# Designing a Minibinder against a Sigma-70 Region 4 Type 2 Domain Protein

The target is an RNA polymerase sigma factor 70 region 4 type 2 domain-containing protein from Bacillota.

Target sequence: MLIYLLTLIDNEGDRQTFTAIYQEYHVQMEKVALRILSEHNDAEDAVQNAWIQVIKHFHKVSEIPCEELLFWLISITKNEALMILRKRRKTVPLENWDATTEVWNHDMNYQEIVALFTRLPETYRVTLEMKFLLQYTDHEIAQHLGISETAVSTRVNRGRTLLRELAIKEGLHL

Starting minibinder, the first template: SNKTEGLTGAERKQLKEDRAIAIIPLMAKVDAYFLERIAKSTSDKKKKRLARRRNRVGNFLLRKLKATINSN

Modelled complex:
Amino acid sequence: MLIYLLTLIDNEGDRQTFTAIYQEYHVQMEKVALRILSEHNDAEDAVQNAWIQVIKHFHKVSEIPCEELLFWLISITKNEALMILRKRRKTVPLENWDATTEVWNHDMNYQEIVALFTRLPETYRVTLEMKFLLQYTDHEIAQHLGISETAVSTRVNRGRTLLRELAIKEGLHL
Amino acid sequence: SNKTEGLTGAERKQLKEDRAIAIIPLMAKVDAYFLERIAKSTSDKKKKRLARRRNRVGNFLLRKLKATINSN
């Protein structure tokens, strides 16, 4: 969920601040949504919708004192959960199961990049995600992974080269 | 040394490339997130909605990657 939400934030500083807020409060929001909805997938939808509202109003949220922030986040989560409860009228035709599968298979350029990245060793994937996506320092990565900062720097540099080669292979010029 | 006046040309190029490169692991994480949610869903309506969101976000991220690269 966090990674998807970060696609909605263009400013790197805001992504770091949002990540900190998400990590602190997402578990309590999930518990509240699950208590209302009693279904994990719908609870995830409610929480996702709540975080989208937080992002839309992020300048306001970032100014809220931390003792009030949880209350505000819970209120948004409850509202989104209630919206999902109102939409729980079940109409069930299995519409075009094959069409849904075909849609998933038709994004070949996107899926090829994802497939190539997924083939990287897990150690490189985790390091690249922490460094470039979550913007951890090499020191923080080293402490989290239990390796030296030199080992982190080596993995980051090799990972940068591998990702550049992937982009070129898909016809993207860096 | 302290360069309060700005980054060097090489440093700006590296930072721009790092922003572009970061989109690839993001694409992979977002795709895995949607595939997991689709697999856990028991509703065809929810699967179809999740599949549409997956495609929309994936295409958006691909366009963002291309735009970031082509801004050179």

Every structure, contact and change in binding described here is a computed estimate, not a laboratory measurement.

## 1. A22Y + D31L

The first variant changes two residues on the binder's helix 1: Ala22 becomes tyrosine and Asp31 becomes leucine. It is expected to be a much weaker binder, so the template stays as it is. In the template, binder Ala22 packs against target Phe132, and binder Asp31 lies against target Val114. With both substitutions, the model no longer settles on a reliable bound arrangement. Tyrosine's much greater size may be hard to fit beside Phe132, but the pair cannot show which substitution does the harm.

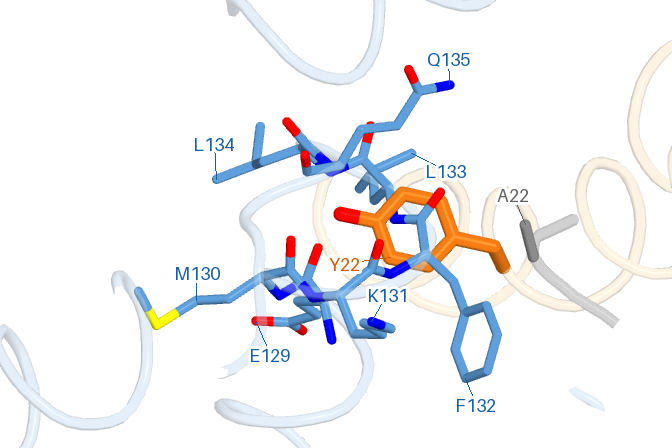
A22Y, with the old side chain in gray, the new one in orange and target residues, including Phe132 and Leu133, in blue; the variant is laid onto the earlier design's pose. In every panel, a dashed line is a polar contact in that particular model; the text counts only contacts that most of the models share.

## 2. I24K + L62M

Here Ile24 on helix 1 becomes lysine, and Leu62 on helix 2 becomes methionine. The variant is expected to be a much weaker binder than the template, which is kept. Ile24 of the binder sits among target residues Ile113, Phe117 and Leu163, while binder Leu62 touches target Asn109. The variant gives no dependable pose. A likely reason is that lysine brings a positive charge into a greasy cluster, though L62M changes at the same time and its share is unknown.

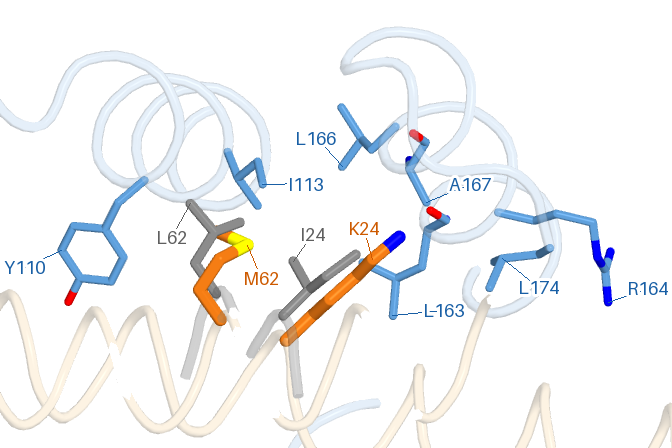
I24K and L62M, laid onto the earlier design's pose, with target residues including Tyr110, Ile113 and Leu163.

## 3. K46H

A single substitution on helix 2 turns Lys46 into histidine. This variant is expected to be a stronger binder, and K46H is carried into the template. Lys46 packs on target Asn41, hydrogen-bonds to that residue's backbone and forms a salt bridge with target Asp45. His46 still packs on Asn41 and now hydrogen-bonds to Asp45. Elsewhere, binder Arg53 gains a hydrogen bond to target Gln48. Histidine, smaller than lysine, evidently keeps a polar link to the acidic residue, but the contacts do not fully explain the predicted gain.

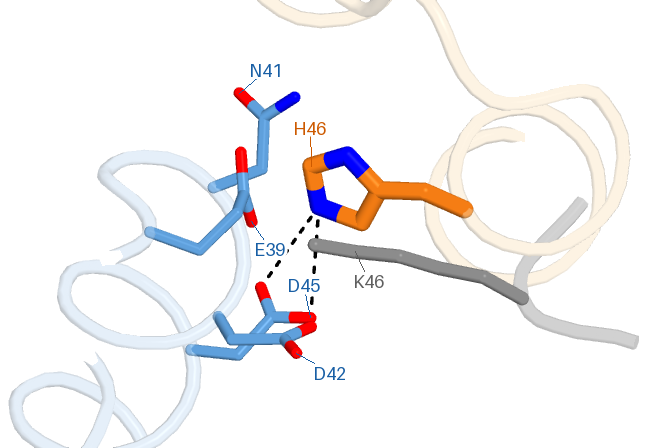
K46H, with target residues Glu39, Asn41, Asp42 and Asp45.

## 4. L62K

Leu62 returns, this time alone and changed to lysine. The variant is expected to be a weaker binder, and the template keeps its leucine. Both side chains pack on target Asn109 and Tyr110. Around them, the backbone of binder Arg54 gains a hydrogen bond to Tyr110, while binder Asn59 loses its packing on the same tyrosine. One possible reason is that lysine's charge suits this packing less well than leucine's nonpolar side chain.

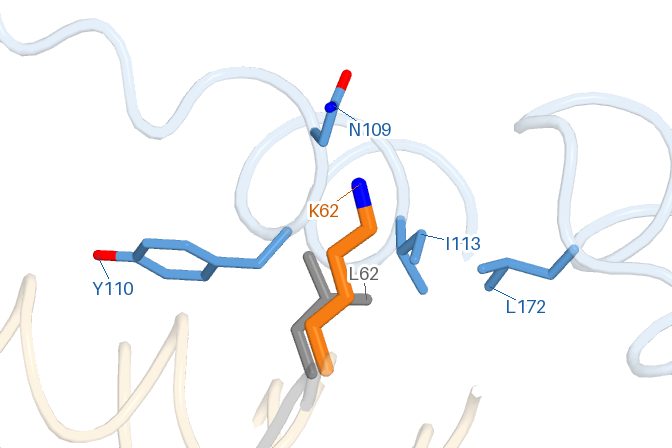
L62K, with target residues Asn109, Tyr110, Ile113 and Leu172.

## 5. N55D

Asn55, on helix 2, becomes aspartate. Predicted binding is essentially unchanged, and the substitution is not adopted. In the template, Asn55 packs on target Asp107 and hydrogen-bonds to target Tyr110 and Gln111; Asp55 keeps only the hydrogen bond to Tyr110. Aspartate is close to asparagine in size but negatively charged, which may explain why it no longer packs on the acidic Asp107. The lost contacts appear to cost little in the model.

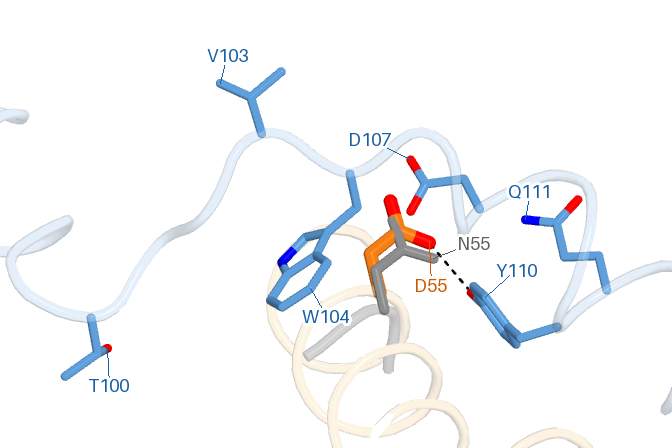
N55D, with target residues including Asp107, Tyr110 and Gln111.

## 6. A22V

Ala22 on helix 1 is tested again, now on its own, as valine. The variant is expected to be a much weaker binder, so alanine remains. The template's Ala22 packs on target Phe132, whereas the valine variant yields no trustworthy pose. Valine is only modestly larger than alanine and just as nonpolar, so the likeliest inference is that this position has little room for added bulk. That reading also fits the earlier tyrosine variant.

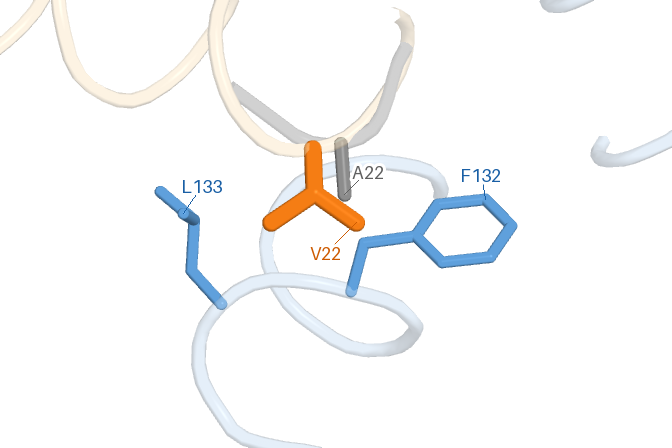
A22V, with target residues Phe132 and Leu133.

## 7. E17V + K64Q

Two charged binder residues become uncharged: Glu17 on helix 1 changes to valine, and Lys64 on helix 2 to glutamine. Together they are expected to make a weaker binder, and neither is kept. Glu17 forms a salt bridge with target Arg164, and Lys64 forms one with target Asp10. Val17 instead packs on Arg164 and Leu174, while Gln64 holds no lasting contact; binder Val30 also loses its packing on target Ile3. Losing two charge pairs plausibly contributes, but the separate effects are unresolved.

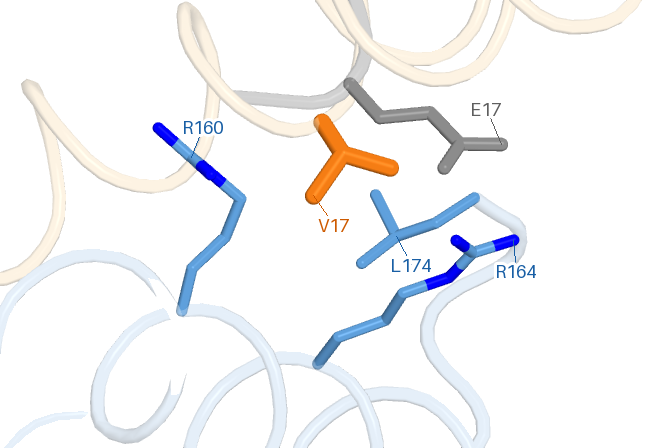
E17V, with the old binder laid onto the new pose and target residues Arg160, Arg164 and Leu174.

## 8. K45W

Lys45, on helix 2, becomes tryptophan. The variant is predicted to bind about as well as the template, which is left alone. Lys45 packs on target Leu94, and Trp45 adds packing on target Lys87. Binder Lys48 also gains contact with target Trp97, but binder Val30 loses Ile3 and binder Leu61 loses Thr7. A large aromatic ring can reach more surface, yet the gains and losses may roughly cancel.

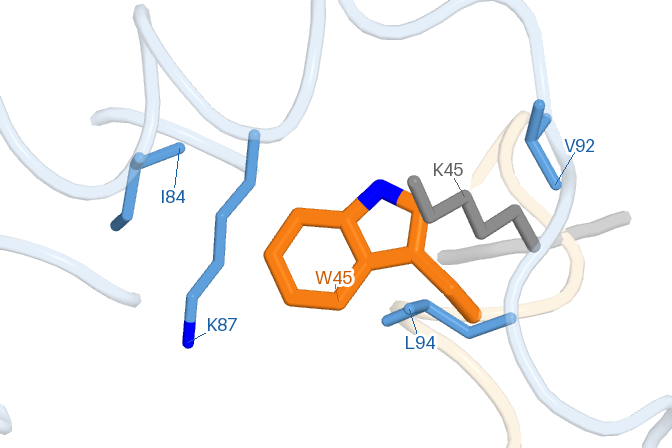
K45W, with target residues Ile84, Lys87, Val92 and Leu94.

## 9. F34L

On helix 1, Phe34 becomes leucine. This is expected to be a much weaker binder, and the template retains phenylalanine. Phe34 packs on target Tyr4, one aromatic ring against another side chain that carries one. The leucine variant gives no confident bound structure. Leucine is nonpolar too, but smaller and not aromatic, so greasiness alone is probably not enough here.

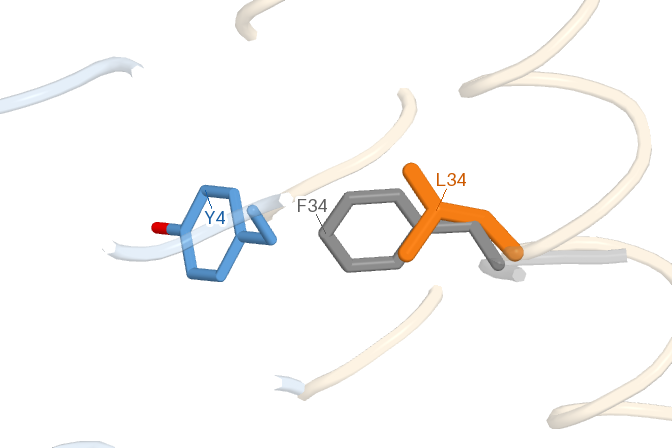
F34L, laid onto the earlier design's pose, with target residue Tyr4.

## 10. L26Y + N59K

This variant joins L26Y on helix 1 with N59K on helix 2. It is expected to be a weaker binder, so both original residues stay. Leu26 packs on target Thr7 and Leu133; Tyr26 keeps both and adds Ile3. Asn59 packs on target Tyr110, whereas Lys59 packs on Trp104 and Asp107 and forms a salt bridge with Asp107. Binder Asp31 gains a hydrogen bond to Tyr110 as binder Asn55 loses its own, and binder Lys48 gains packing on Trp97. The contact changes do not explain the predicted loss, nor can it be assigned to either substitution.

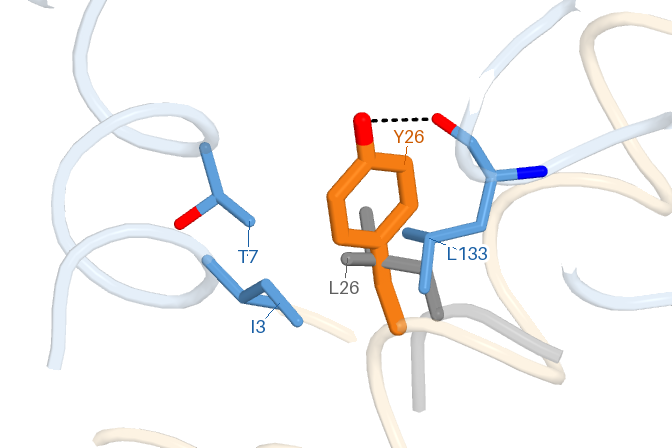
L26Y, with target residues Ile3, Thr7 and Leu133.

## 11. P25A

Pro25, in helix 1, becomes alanine. The variant is expected to be a much stronger binder, and P25A joins K46H in the template. Pro25 packs on target Phe117, Glu129 and Leu163; Ala25 packs on Phe117 and Leu133. The whole binder also adopts a different pose. Alanine's smaller side chain may permit that rearrangement, but the local contacts alone do not account for so large a predicted gain.

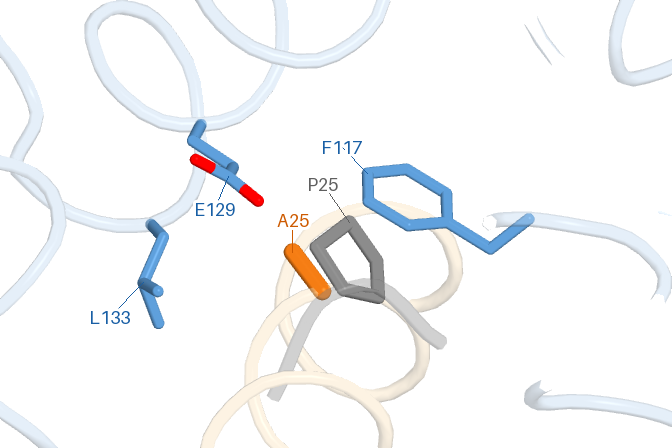
P25A, with the old binder laid onto the new pose and target residues Phe117, Glu129 and Leu133.

## 12. K29Y + F34E

Two helix 1 residues change together: Lys29 to tyrosine and Phe34 to glutamate. The result is expected to be a much weaker binder, and the template is unchanged. Lys29 packs on target Glu129 and forms a salt bridge with it. Phe34, in this newer pose, has no steady target contact. No reliable pose emerges for the variant. Tyrosine cannot replace lysine's positive charge opposite Glu129, which may matter, but the effect of F34E cannot be separated.

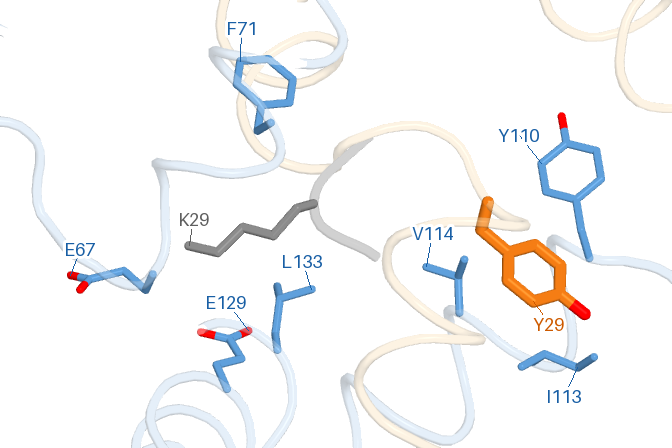
K29Y, laid onto the earlier design's pose, with target residues including Tyr110, Glu129 and Leu133.

## 13. I24S

Ile24 on helix 1 is changed again, alone this time, to serine. A much weaker binder is expected, and isoleucine stays. The template's Ile24 packs on target Ile113 and Phe117, while the serine variant has no settled pose. Serine is smaller and polar, so it probably cannot fill this nonpolar site. Like the earlier lysine variant, it points to a need for a greasy side chain.

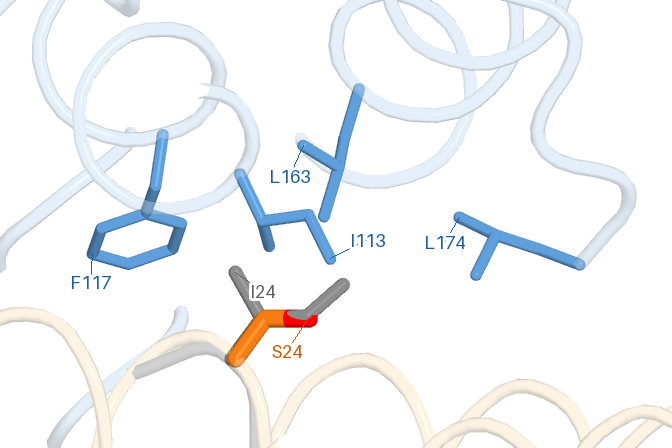
I24S, laid onto the earlier design's pose, with target residues Ile113, Phe117, Leu163 and Leu174.

## 14. R56A

Arg56, on helix 2, becomes alanine. The model expects no real change in binding, and arginine is retained. Neither residue holds a steady target contact, which fits the neutral result. The pose does shift: binder Leu26 gains Thr7, Phe34 gains Tyr4 and Arg37 gains packing on Glu44, while binder Asn59 loses Tyr110.

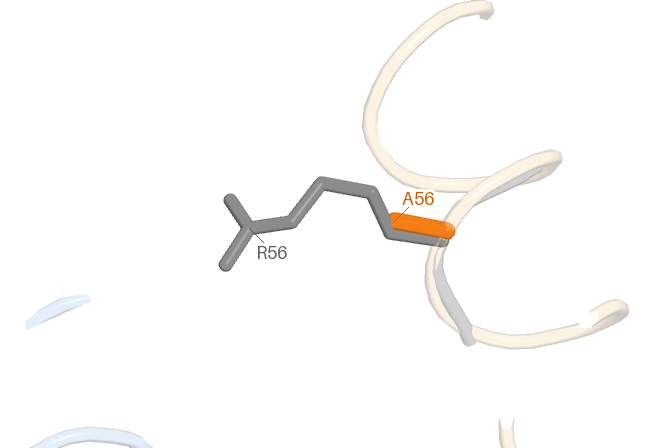
R56A, with the old binder laid onto the new pose; no target residue is close enough to be drawn.

## 15. N55D + L62K

Two helix 2 substitutions already seen singly are now combined on the newer template: Asn55 to aspartate and Leu62 to lysine. This variant is expected to be a stronger binder, and both enter the template. Asp55 matches Asn55 in packing on and hydrogen-bonding to target Tyr110. Leu62 packs on Asn109 and Tyr110, whereas Lys62 hydrogen-bonds to the backbone of target Met108 and packs on Ile113. The pose shifts, with binder Leu26 gaining Thr7 and binder Tyr33 gaining Met1 and Tyr4. Lysine's polar end may be better used in this pose, but the gain belongs to the pair.

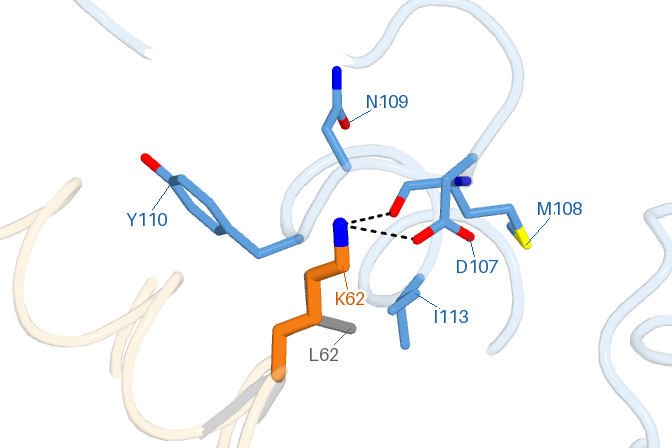
L62K, with the old binder laid onto the new pose and target residues Asp107, Met108, Asn109, Tyr110 and Ile113.

## 16. D55G + K62R

The same two positions change again, Asp55 to glycine and Lys62 to arginine. The variant is expected to be a weaker binder, so aspartate and lysine remain. Gly55 has only a marginal contact with target Tyr110, having no side chain to sustain the former hydrogen bond. Arg62 packs on Asn109, Tyr110 and Ile113 but loses the hydrogen bond to Met108's backbone. Binder Tyr33 gains a hydrogen bond to Glu44, while Arg37 loses one to Gln48, His46 loses packing on Asp45 and Arg54 loses packing on Gln111. Fewer polar links may contribute, though the two substitutions cannot be separated.

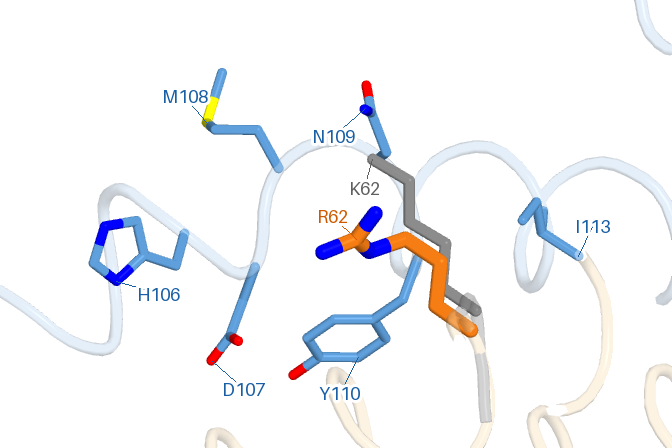
K62R, with target residues including Asp107, Met108, Asn109, Tyr110 and Ile113.

## The final design

The best design carries P25A, K46H, N55D and L62K, and is expected to be a much stronger binder than the starting one.

Final sequence: SNKTEGLTGAERKQLKEDRAIAIIALMAKVDAYFLERIAKSTSDKHKKRLARRRDRVGNFLKRKLKATINSN

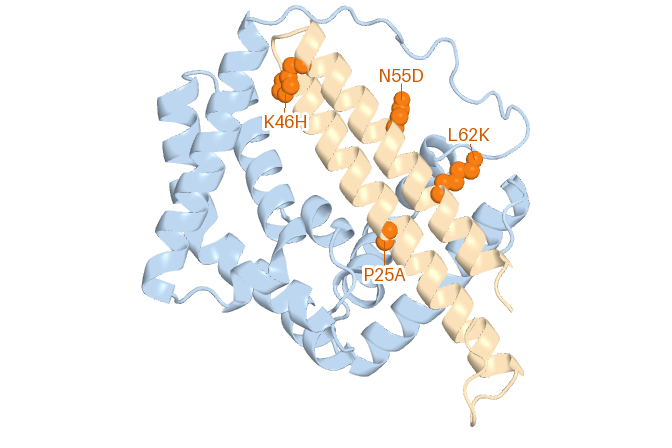
The whole final complex, with the target in pale blue, the binder in pale orange and the side chains that differ from the start as orange spheres.

## What this target wants from a binder

The predictions favor a helix 1 that presents compact, nonpolar side chains to the target. Position 24 needs a greasy residue such as isoleucine, facing Ile113 and Phe117; serine fails there alone, and lysine fails in a pair. Position 22 favors alanine beside Phe132, and even valine appears too large. Position 25 favors alanine over proline, for reasons the contacts only partly show. Position 34 favors phenylalanine near Tyr4, with leucine a poor substitute.

Charge matters around this core. Lys29 faces Glu129 and Glu17 faces Arg164, pairings that seem worth keeping, although both were disturbed only in paired variants. On helix 2, histidine at position 46 suits the surface around Asn41 and Asp45. Aspartate at 55 and lysine at 62 are favored together in the later pose; in the earlier one, N55D alone was neutral and L62K alone was unfavorable. A substitution's value can therefore depend on its template. The predictions advise against bulk at position 22, polarity at position 24 and judging a variant by its number of contacts alone.